The starting design was a nanobody directed against a pantoate--beta-alanine ligase-like protein from flowering plants. It had no well-defined position on the target in the model, so none of its contacts could be trusted. All structures and binding effects described here were computed, not measured.

Target sequence: MSLPINKSLSIAKFAVQTGQVSCKELINSVMQEISESGGKIDYAEIEDQESLEAVEEIKKPIVFCIAAWFGKVRLIDDIEISV

Starting nanobody: EVQLQASGGGLVQAGGSLRLSCAASGRTSDIFAVAWFRQAPGKEREFVTAILWSVPLTSYTDSVKGRFTISRDNAKNTVYLEMNSLKPEDTAVYYCATVELYSDLSFNRPEDYDYWGQGTQVTVSS

Predicted complex (target, then binder):
């Protein structure tokens, strides 16, 4: 059950390690993957790890947080990504 | 379980090219990523490149960027490593490995990978 969110966040970690810098594109791809796995997105957000403010480009460590519904179950997960 | 068979190694002159294959069989639906590692004599096994199983996102170590390309053929459950502009420093035994998803993965660490193929020797002469 929790594997879809963990998988999407792990794909995001891999994408950052390959040079993805656009938060908008990263969020969109993760939202699409969760939707294709049967989830309904509650929120998907990337914030700077220190300031906790939204960022447009990934230049410093971030936290990527996702909450989604799978049926009646709400799952939440996050990942810290260093650059 | 996943079984891996690496092939395609050989002897080539500097500047030449080789294509390695890593064929996966068994429970391939559990694979999250496939990586190539290499080990030169007297050295530790080092990360070369990885590709995610379900999406074609790739990662490369700096010394091979622009020269090596990893790709996947979904129909054959096979991952390829195209190695171009080969240098004597690329001489090593090349291993493919797979990992299933779990938290705290680091894609460049050999100890995080669950299944390993036999190595295939690549030798680049000057």
């Amino acid at each position: 059950m929790s594997l879809p969110i963990n998988k999407s966040l792990s794909i995001a970690k891999f994408a950052v390690q390959t040079g993805q810098v656009s938060c908008k594109e990263l969020i969109n791809s993760v939202m699409q993957e969760i939707s294709e796995s049967g989830g309904k997105i509650d929120y998907a957000e990337i914030e700077d790890q220190e300031s906790l403010e939204a960022v447009e480009e990934i230049k410093k460590p971030i936290v990527f947080c996702i909450a989604a519904w799978f049926g009646k179950v709400r799952l939440i997960d996050d990942i810290e990504i260093s650059v | 379980e996943v079984q891996l068979q690496a092939s395609g190694g050989g002897l080539v002159q500097a500047g030449g090219s080789l294509r390695l294959s890593c064929a996966a069989s068994g429970r391939t639906s559990d694979i999250f990523a496939v990586a190539w590692f290499r080990q030169a004599p007297g050295k530790e096994r080092e990360f070369v490149t990885a590709i995610l199983w379900s999406v074609p996102l790739t990662s490369y170590t700096d010394s091979v960027k622009g020269r090596f390309t990893i790709s996947r053929d979904n129909a054959k459950n096979t991952v390829y490593l195209e190695m171009n502009s080969l240098k004597p420093e690329d001489t090593a035994v090349y291993y493919c490995a797979t990992v299933e998803l779990y938290s705290d993965l680091s894609f460049n660490r050999p100890e995080d990978y669950d299944y390993w193929g036999q190595g295939t020797q690549v030798t680049v002469s000057s």

Residues are numbered sequentially along each chain, without an antibody numbering scheme. Every mutation was made in the nanobody, and each mutant was compared with the working design, the best one found up to that point.

## Mutant 1: position 102

The first mutant had alanine in place of Tyr102, a residue of the CDR3 loop with no assignable target contacts. The predicted stability of the complex was essentially unchanged, and the mutation was not kept. The nanobody's position remained uncertain, so removing the ring revealed little about its role.

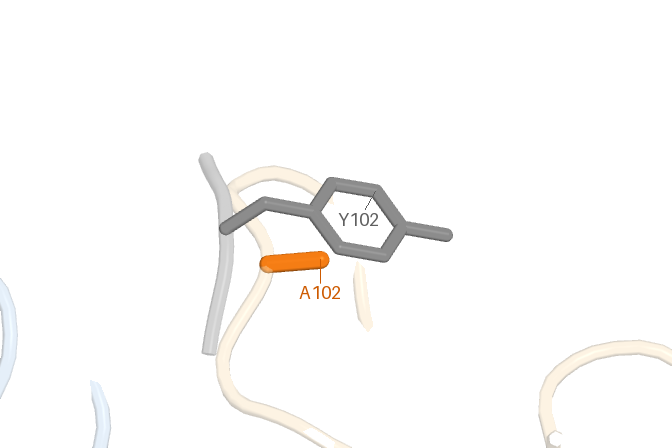
Alanine in place of Tyr102, with no target residue near enough to draw; close-ups show the old side chain in gray, the new one in orange and target residues in blue. These views use one predicted model apiece and draw its polar contacts as dashes; some don't hold up in repeat predictions, and the text doesn't count them.

## Mutant 2: position 107

Lysine was put in place of Phe107, another CDR3 residue without known partners. This was predicted to destabilize the complex, and it was discarded. A hydrophobic ring had given way to a flexible, positively charged chain, but no reliable pose emerged to explain the loss.

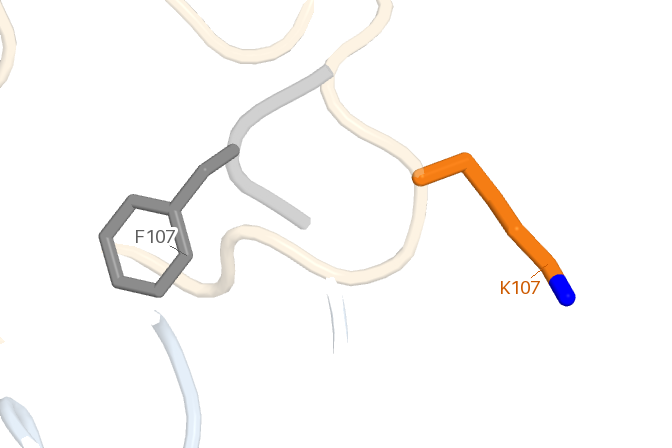
Lysine in place of Phe107, with the old binder laid onto the new pose and no target residue near enough to draw.

## Mutant 3: position 102

Next came histidine in place of Tyr102, whose surroundings were still undefined. The mutation was predicted to be about neutral, and tyrosine stayed. Like alanine, the smaller, more polar ring left the nanobody without a settled position.

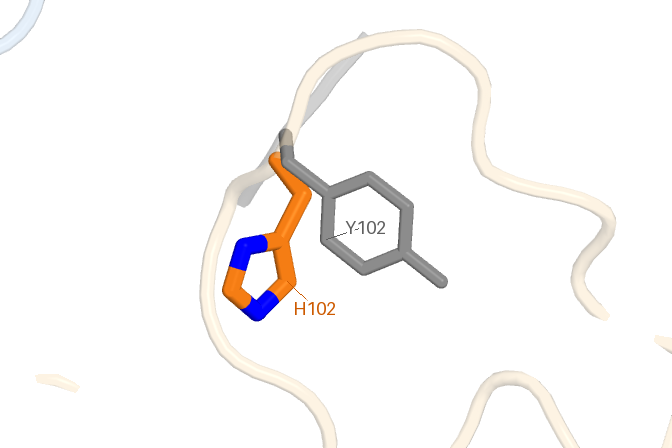
Histidine in place of Tyr102, with the old binder laid onto the new pose and no target residue near enough to draw.

## Mutant 4: position 107

This mutant carried arginine in place of Phe107, which still had no dependable contacts. Arginine was predicted to destabilize the complex and was dropped. The pose remained unresolved, although two losses with basic side chains suggested that positive charge was unwelcome here.

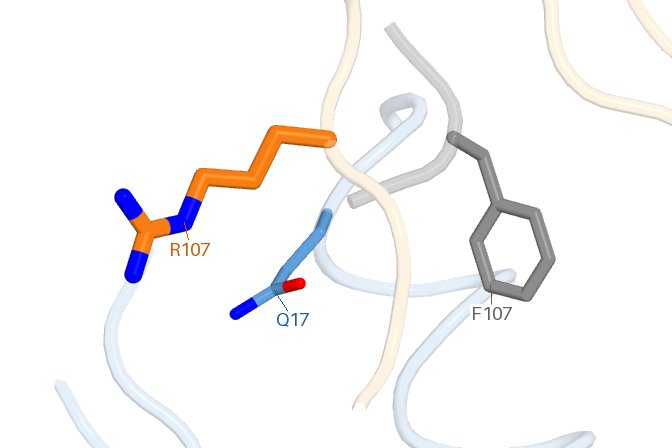
Arginine in place of Phe107, with the old binder laid onto the new pose and the target's Gln17 drawn.

## Mutant 5: position 107

Valine in place of Phe107 exchanged the ring, with its partners still unknown, for a small branched side chain. No appreciable change in stability was predicted, and phenylalanine was retained. There was again no trustworthy pose, but the contrast with lysine and arginine hinted that charge mattered more than loss of the ring.

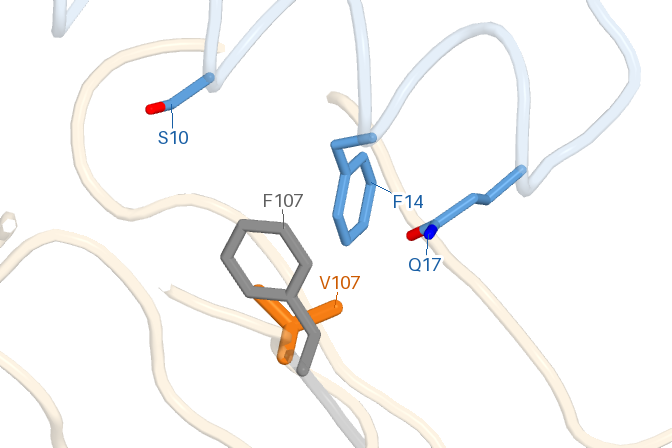
Valine in place of Phe107, shown with the target's Ser10, Phe14 and Gln17.

## Mutant 6: position 55

In CDR2, arginine was introduced in place of Val55, which had no established contacts. The mutation was predicted to stabilize the complex, and this mutant became the working design. The nanobody now took up a defined position, with Arg55 forming a salt bridge to Glu33 on a target helix. A long, positively charged side chain can pair with a carboxylate as valine cannot, and this pairing probably helped anchor the nanobody.

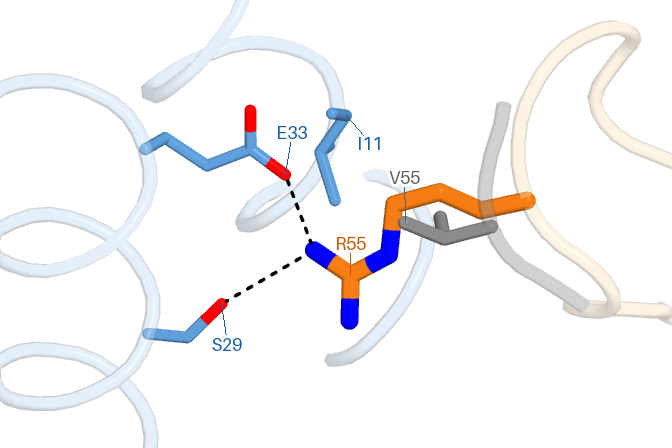
Arginine in place of Val55, shown with the target's Ile11, Ser29 and Glu33.

## Mutant 7: position 104

The next mutation was phenylalanine in place of Asp104, a CDR3 residue that only grazed the target's Lys13. It was predicted to stabilize the complex and was carried forward with Arg55.

The new ring lay against the target's Lys13 and Phe14. Elsewhere, the nanobody's Ser54 gained a hydrogen bond to Lys7, its Tyr102 met Asn6, and its Ser59 shifted from Phe14 to Thr18. Much of a lysine side chain is hydrocarbon, so Lys13 and Phe14 together probably offered a nonpolar surface better suited to a ring than to aspartate.

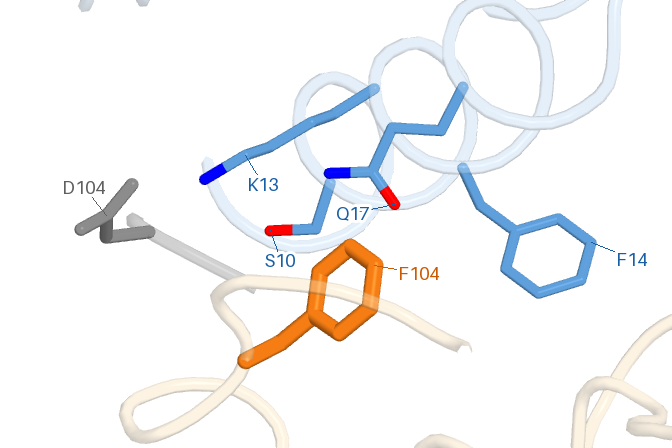
Phenylalanine in place of Asp104, with the old binder laid onto the new pose and the target's Ser10, Lys13, Phe14 and Gln17 drawn.

## Mutant 8: positions 52, 57 and 105

Three mutations came together: threonine in place of Leu52, isoleucine in place of Leu57 and proline in place of Leu105. In CDR2, Leu52 had rested on the target's Ile11 and Phe14, and Leu57 on Phe14 and Ala15. In CDR3, the backbone of Leu105 had hydrogen-bonded to the target's Lys13 and Gln17.

The combination was predicted to destabilize the complex severely and was rejected. The defined pose disappeared. Threonine offers less hydrophobic surface, isoleucine branches closer to the backbone, and proline lacks an amide hydrogen, so any of the three could have contributed.

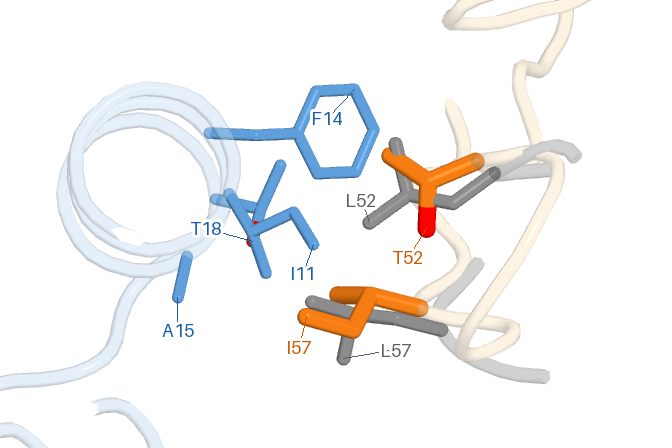
Isoleucine in place of Leu57 and threonine in place of Leu52, shown with the target's Ile11, Phe14, Ala15 and Thr18.

## Mutant 9: position 59

Leucine was tried in place of Ser59, a CDR2 residue lying against the target's Thr18. The prediction was a less stable complex, so serine stayed. Leucine reached Phe14 and Gln17 as well as Thr18, but the nanobody's Ser54 lost its bond to Lys7, Tyr102 its packing against Asn6, and Phe104 its packing against Lys13. The larger side chain may have nudged the nanobody away from better contacts.

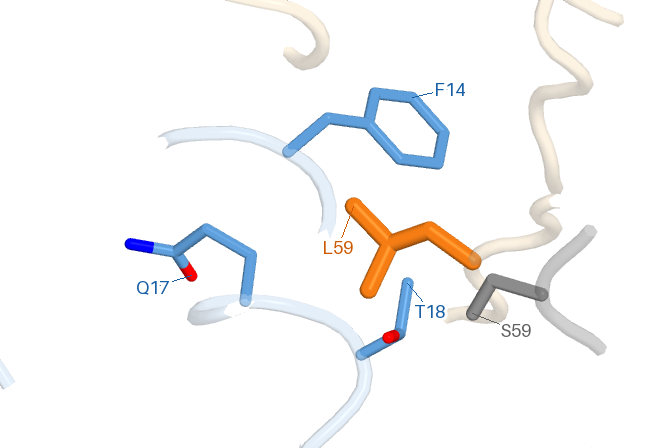
Leucine in place of Ser59, shown with the target's Phe14, Gln17 and Thr18.

## Mutant 10: position 102

Phenylalanine in place of Tyr102 removed the hydroxyl from a ring that now touched the target's Met1, Leu3 and Asn6. Predicted stability hardly moved, and the working design was unchanged. The ring still met Leu3 and Asn6, suggesting that neither the hydroxyl nor the contact with Met1 contributed much.

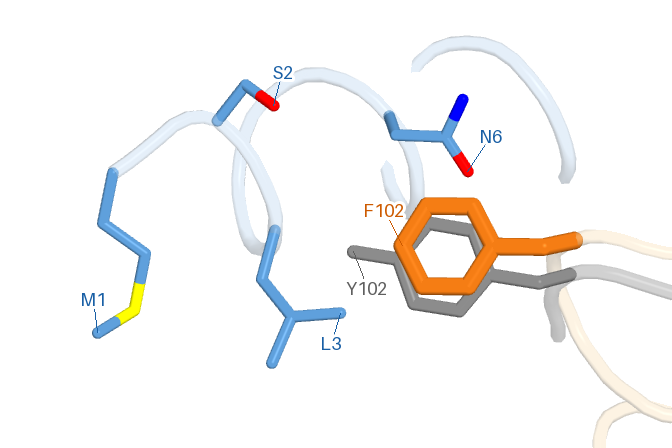
Phenylalanine in place of Tyr102, shown with the target's Met1, Ser2, Leu3 and Asn6.

## Mutant 11: position 104

This mutant had proline in place of Phe104, the ring resting on the target's Lys13 and Phe14. A large destabilization was predicted, and it was set aside. Proline made only glancing contact with Lys13. The nanobody's Phe107 also lost its packing and backbone hydrogen bond with Gln17, and Ser54 its bond to Lys7. Besides removing the aromatic surface, proline probably distorted the loop.

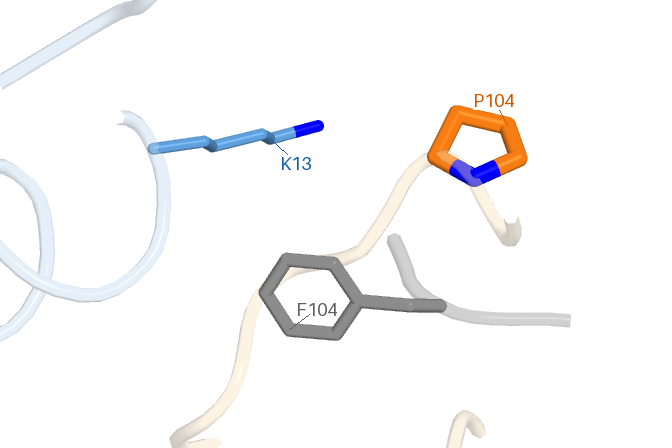
Proline in place of Phe104, with the old binder laid onto the new pose and the target's Lys13 drawn.

## Mutant 12: positions 102, 104 and 107

Here CDR3 received serine in place of Tyr102, aspartate in place of Phe104 and tyrosine in place of Phe107. Tyr102 had touched the target's Met1, Leu3 and Asn6, and Phe104 its Lys13 and Phe14. Phe107 had covered Phe14, Gln17 and Thr18, with a backbone hydrogen bond to Gln17.

Together the mutations were predicted to destabilize the complex greatly, and the set was discarded. Ser102 merely brushed Asn6 and Ser10, and Asp104 held no lasting contact. Tyr107 lay against Phe14 and Gln17 and hydrogen-bonded to the backbone of Ser10. The nanobody's Ser59 gained contact with Phe14, while Ser54 and Leu105 lost their bonds to Lys7 and Gln17, respectively. Undoing the earlier gain at 104 probably explained part of the loss, though the other mutations may have added to it.

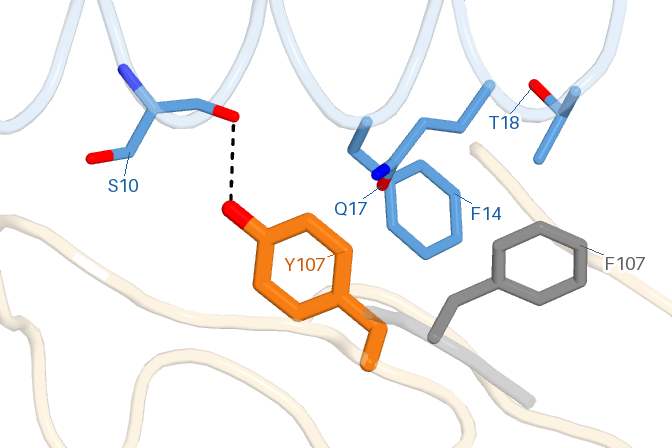
Tyrosine in place of Phe107, shown with the target's Ser10, Phe14, Gln17 and Thr18.

## Mutant 13: position 104

Tryptophan in place of Phe104 enlarged the ring that sat on the target's Lys13 and Phe14. It was predicted to destabilize the complex markedly and was not adopted. Trp104 made a backbone hydrogen bond to Lys13 but did not reproduce the packing. The nanobody's Ser54 also lost its bond to Lys7, and Leu105 its bond to Gln17. The site apparently suited a single ring and could not seat the bulkier indole.

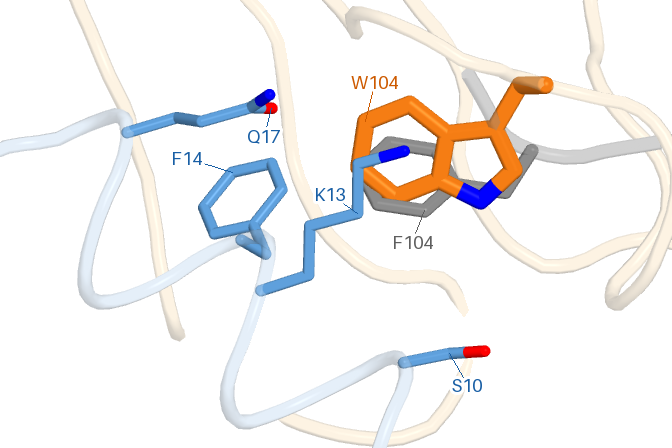
Tryptophan in place of Phe104, shown with the target's Ser10, Lys13, Phe14 and Gln17.

## Mutant 14: position 101

Tryptophan was then put in place of Leu101, a CDR3 residue nestled against the target's Asn6 and Lys7. The complex was predicted to be destabilized, and leucine was kept. Trp101 retained both partners, reached Leu3 and added a backbone hydrogen bond with Ser10. The nanobody's Phe32 gained contact with Phe14, while Ser54 lost its bond to Lys7. These mostly added contacts did not readily explain the result.

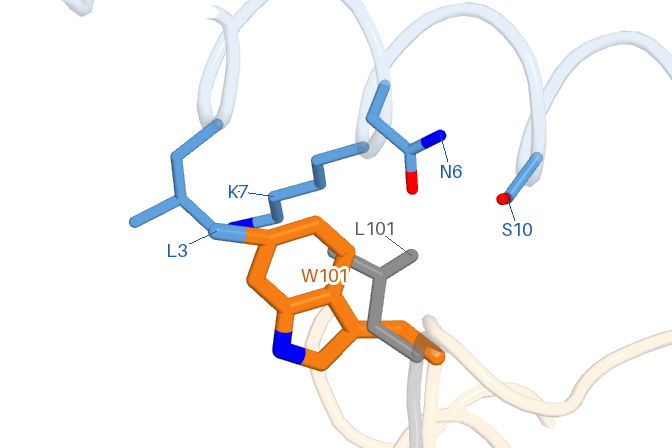
Tryptophan in place of Leu101, shown with the target's Leu3, Asn6, Lys7 and Ser10.

## Mutant 15: positions 32, 52 and 57

This mutant combined leucine in place of Phe32, phenylalanine in place of Leu52 and methionine in place of Leu57. Phe32, in CDR1, had lain against the target's Ser10 and Ile11, while the two leucines had covered Ile11, Phe14 and Ala15.

A steep loss of stability was predicted, and the mutant was rejected. The nanobody no longer had a reliable pose. All three replacements were hydrophobic, so shape probably mattered in this patch, but no single mutation could be blamed.

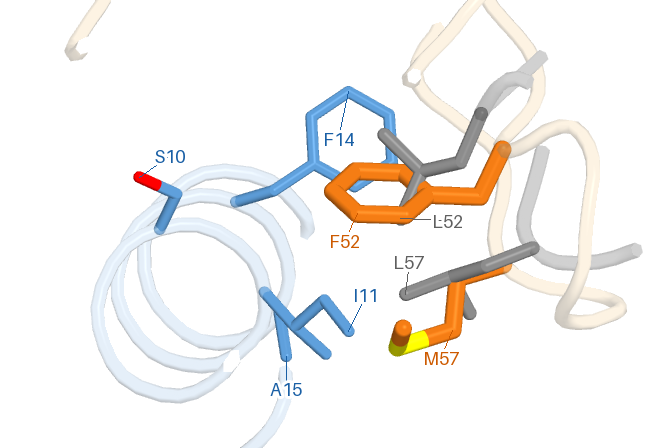
Methionine in place of Leu57 and phenylalanine in place of Leu52, shown with the target's Ser10, Ile11, Phe14 and Ala15.

## Mutant 16: position 107

Valine in place of Phe107 was tried again, now that the residue touched the target's Phe14, Gln17 and Thr18 and bonded to Gln17 through its backbone. The mutation was predicted to leave stability about the same and was not kept. Valine gave up the packing against Gln17 but preserved the other contacts and the hydrogen bond, which apparently sufficed.

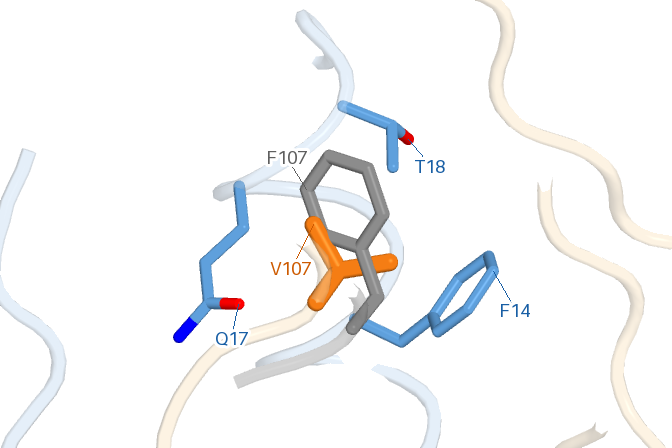
Valine in place of Phe107, shown with the target's Phe14, Gln17 and Thr18.

## Mutant 17: positions 105, 106 and 107

Three adjacent CDR3 residues changed, with serine in place of Leu105, threonine in place of Ser106 and tyrosine in place of Phe107. Leu105 had made backbone hydrogen bonds to the target's Lys13 and Gln17, and Ser106 had just reached Gln17. Phe107 had lain on Phe14, Gln17 and Thr18, its backbone bonded to Gln17.

The trio was predicted to stabilize the complex, and all three entered the working design. Each new residue kept its predecessor's contacts, while the nanobody's Ser54 lost its bond to Lys7, so the contacts did not account for the gain. More polar side chains may have suited partly exposed positions, but none could be credited individually.

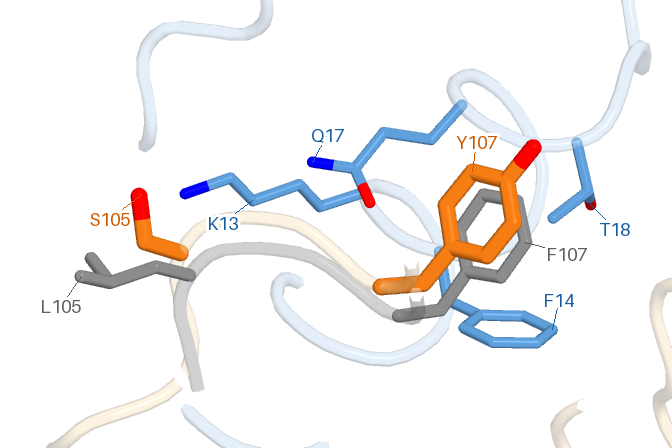
Tyrosine in place of Phe107 and serine in place of Leu105, shown with the target's Lys13, Phe14, Gln17 and Thr18.

## Mutant 18: position 107

Proline was introduced in place of Tyr107, which touched the target's Phe14, Gln17 and Thr18 and held the backbone bond to Gln17. This was predicted to destabilize the complex sharply, and tyrosine stayed. Proline still met Phe14 and Gln17 but lost Thr18 and the hydrogen bond. Since valine had been tolerated earlier, the likelier cause was proline's constrained backbone and missing amide hydrogen, rather than its small size.

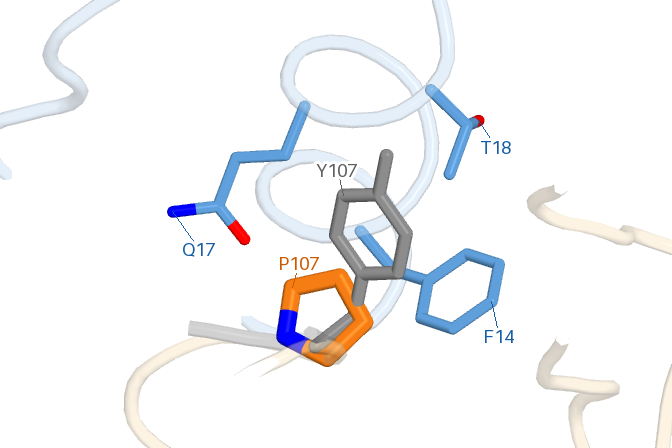
Proline in place of Tyr107, shown with the target's Phe14, Gln17 and Thr18.

## The resulting design

The best design was mutant 17, which differed from the start by Arg55, Phe104, Ser105, Thr106 and Tyr107. It was predicted to form a far more stable complex than the starting nanobody, although the modelled interface was only moderately certain.

Final nanobody: EVQLQASGGGLVQAGGSLRLSCAASGRTSDIFAVAWFRQAPGKEREFVTAILWSRPLTSYTDSVKGRFTISRDNAKNTVYLEMNSLKPEDTAVYYCATVELYSFSTYNRPEDYDYWGQGTQVTVSS

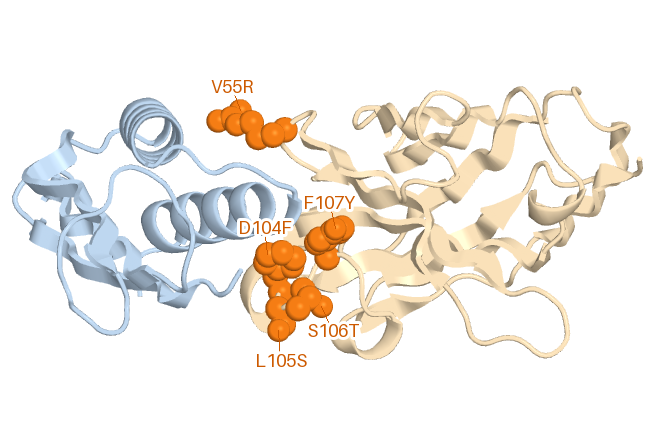
The whole final complex, with the target in pale blue, the binder in pale orange and the side chains that differ from the start as orange spheres.

## What the predictions favored

The interface centered on the target's helical face from Leu3 to Thr18, especially Phe14. The nanobody's Phe32, Ala50, Leu52 and Leu57 covered the patch formed by Ser10, Ile11, Phe14 and Ala15, and both attempts to reshape this group, each with three mutations, fared badly. Leu101 and Tyr102 covered the Leu3 end, where phenylalanine served equally well at 102.

The predictions favored arginine at nanobody position 55, which in the final model paired with the target's Glu33 and Glu36, and phenylalanine at 104, against Lys13 and Phe14. They also favored a CDR3 backbone free to hydrogen-bond with Lys13 and Gln17 through positions 105 and 107, with an uncharged side chain such as tyrosine, phenylalanine or valine at 107.

They disfavored proline at 104 or 107, aspartate at 104 and, on the weaker evidence of uncertain poses, positive charge at 107. Extra bulk was also best avoided at 59, 101 and 104, where larger side chains lowered predicted stability even when they touched more of the target.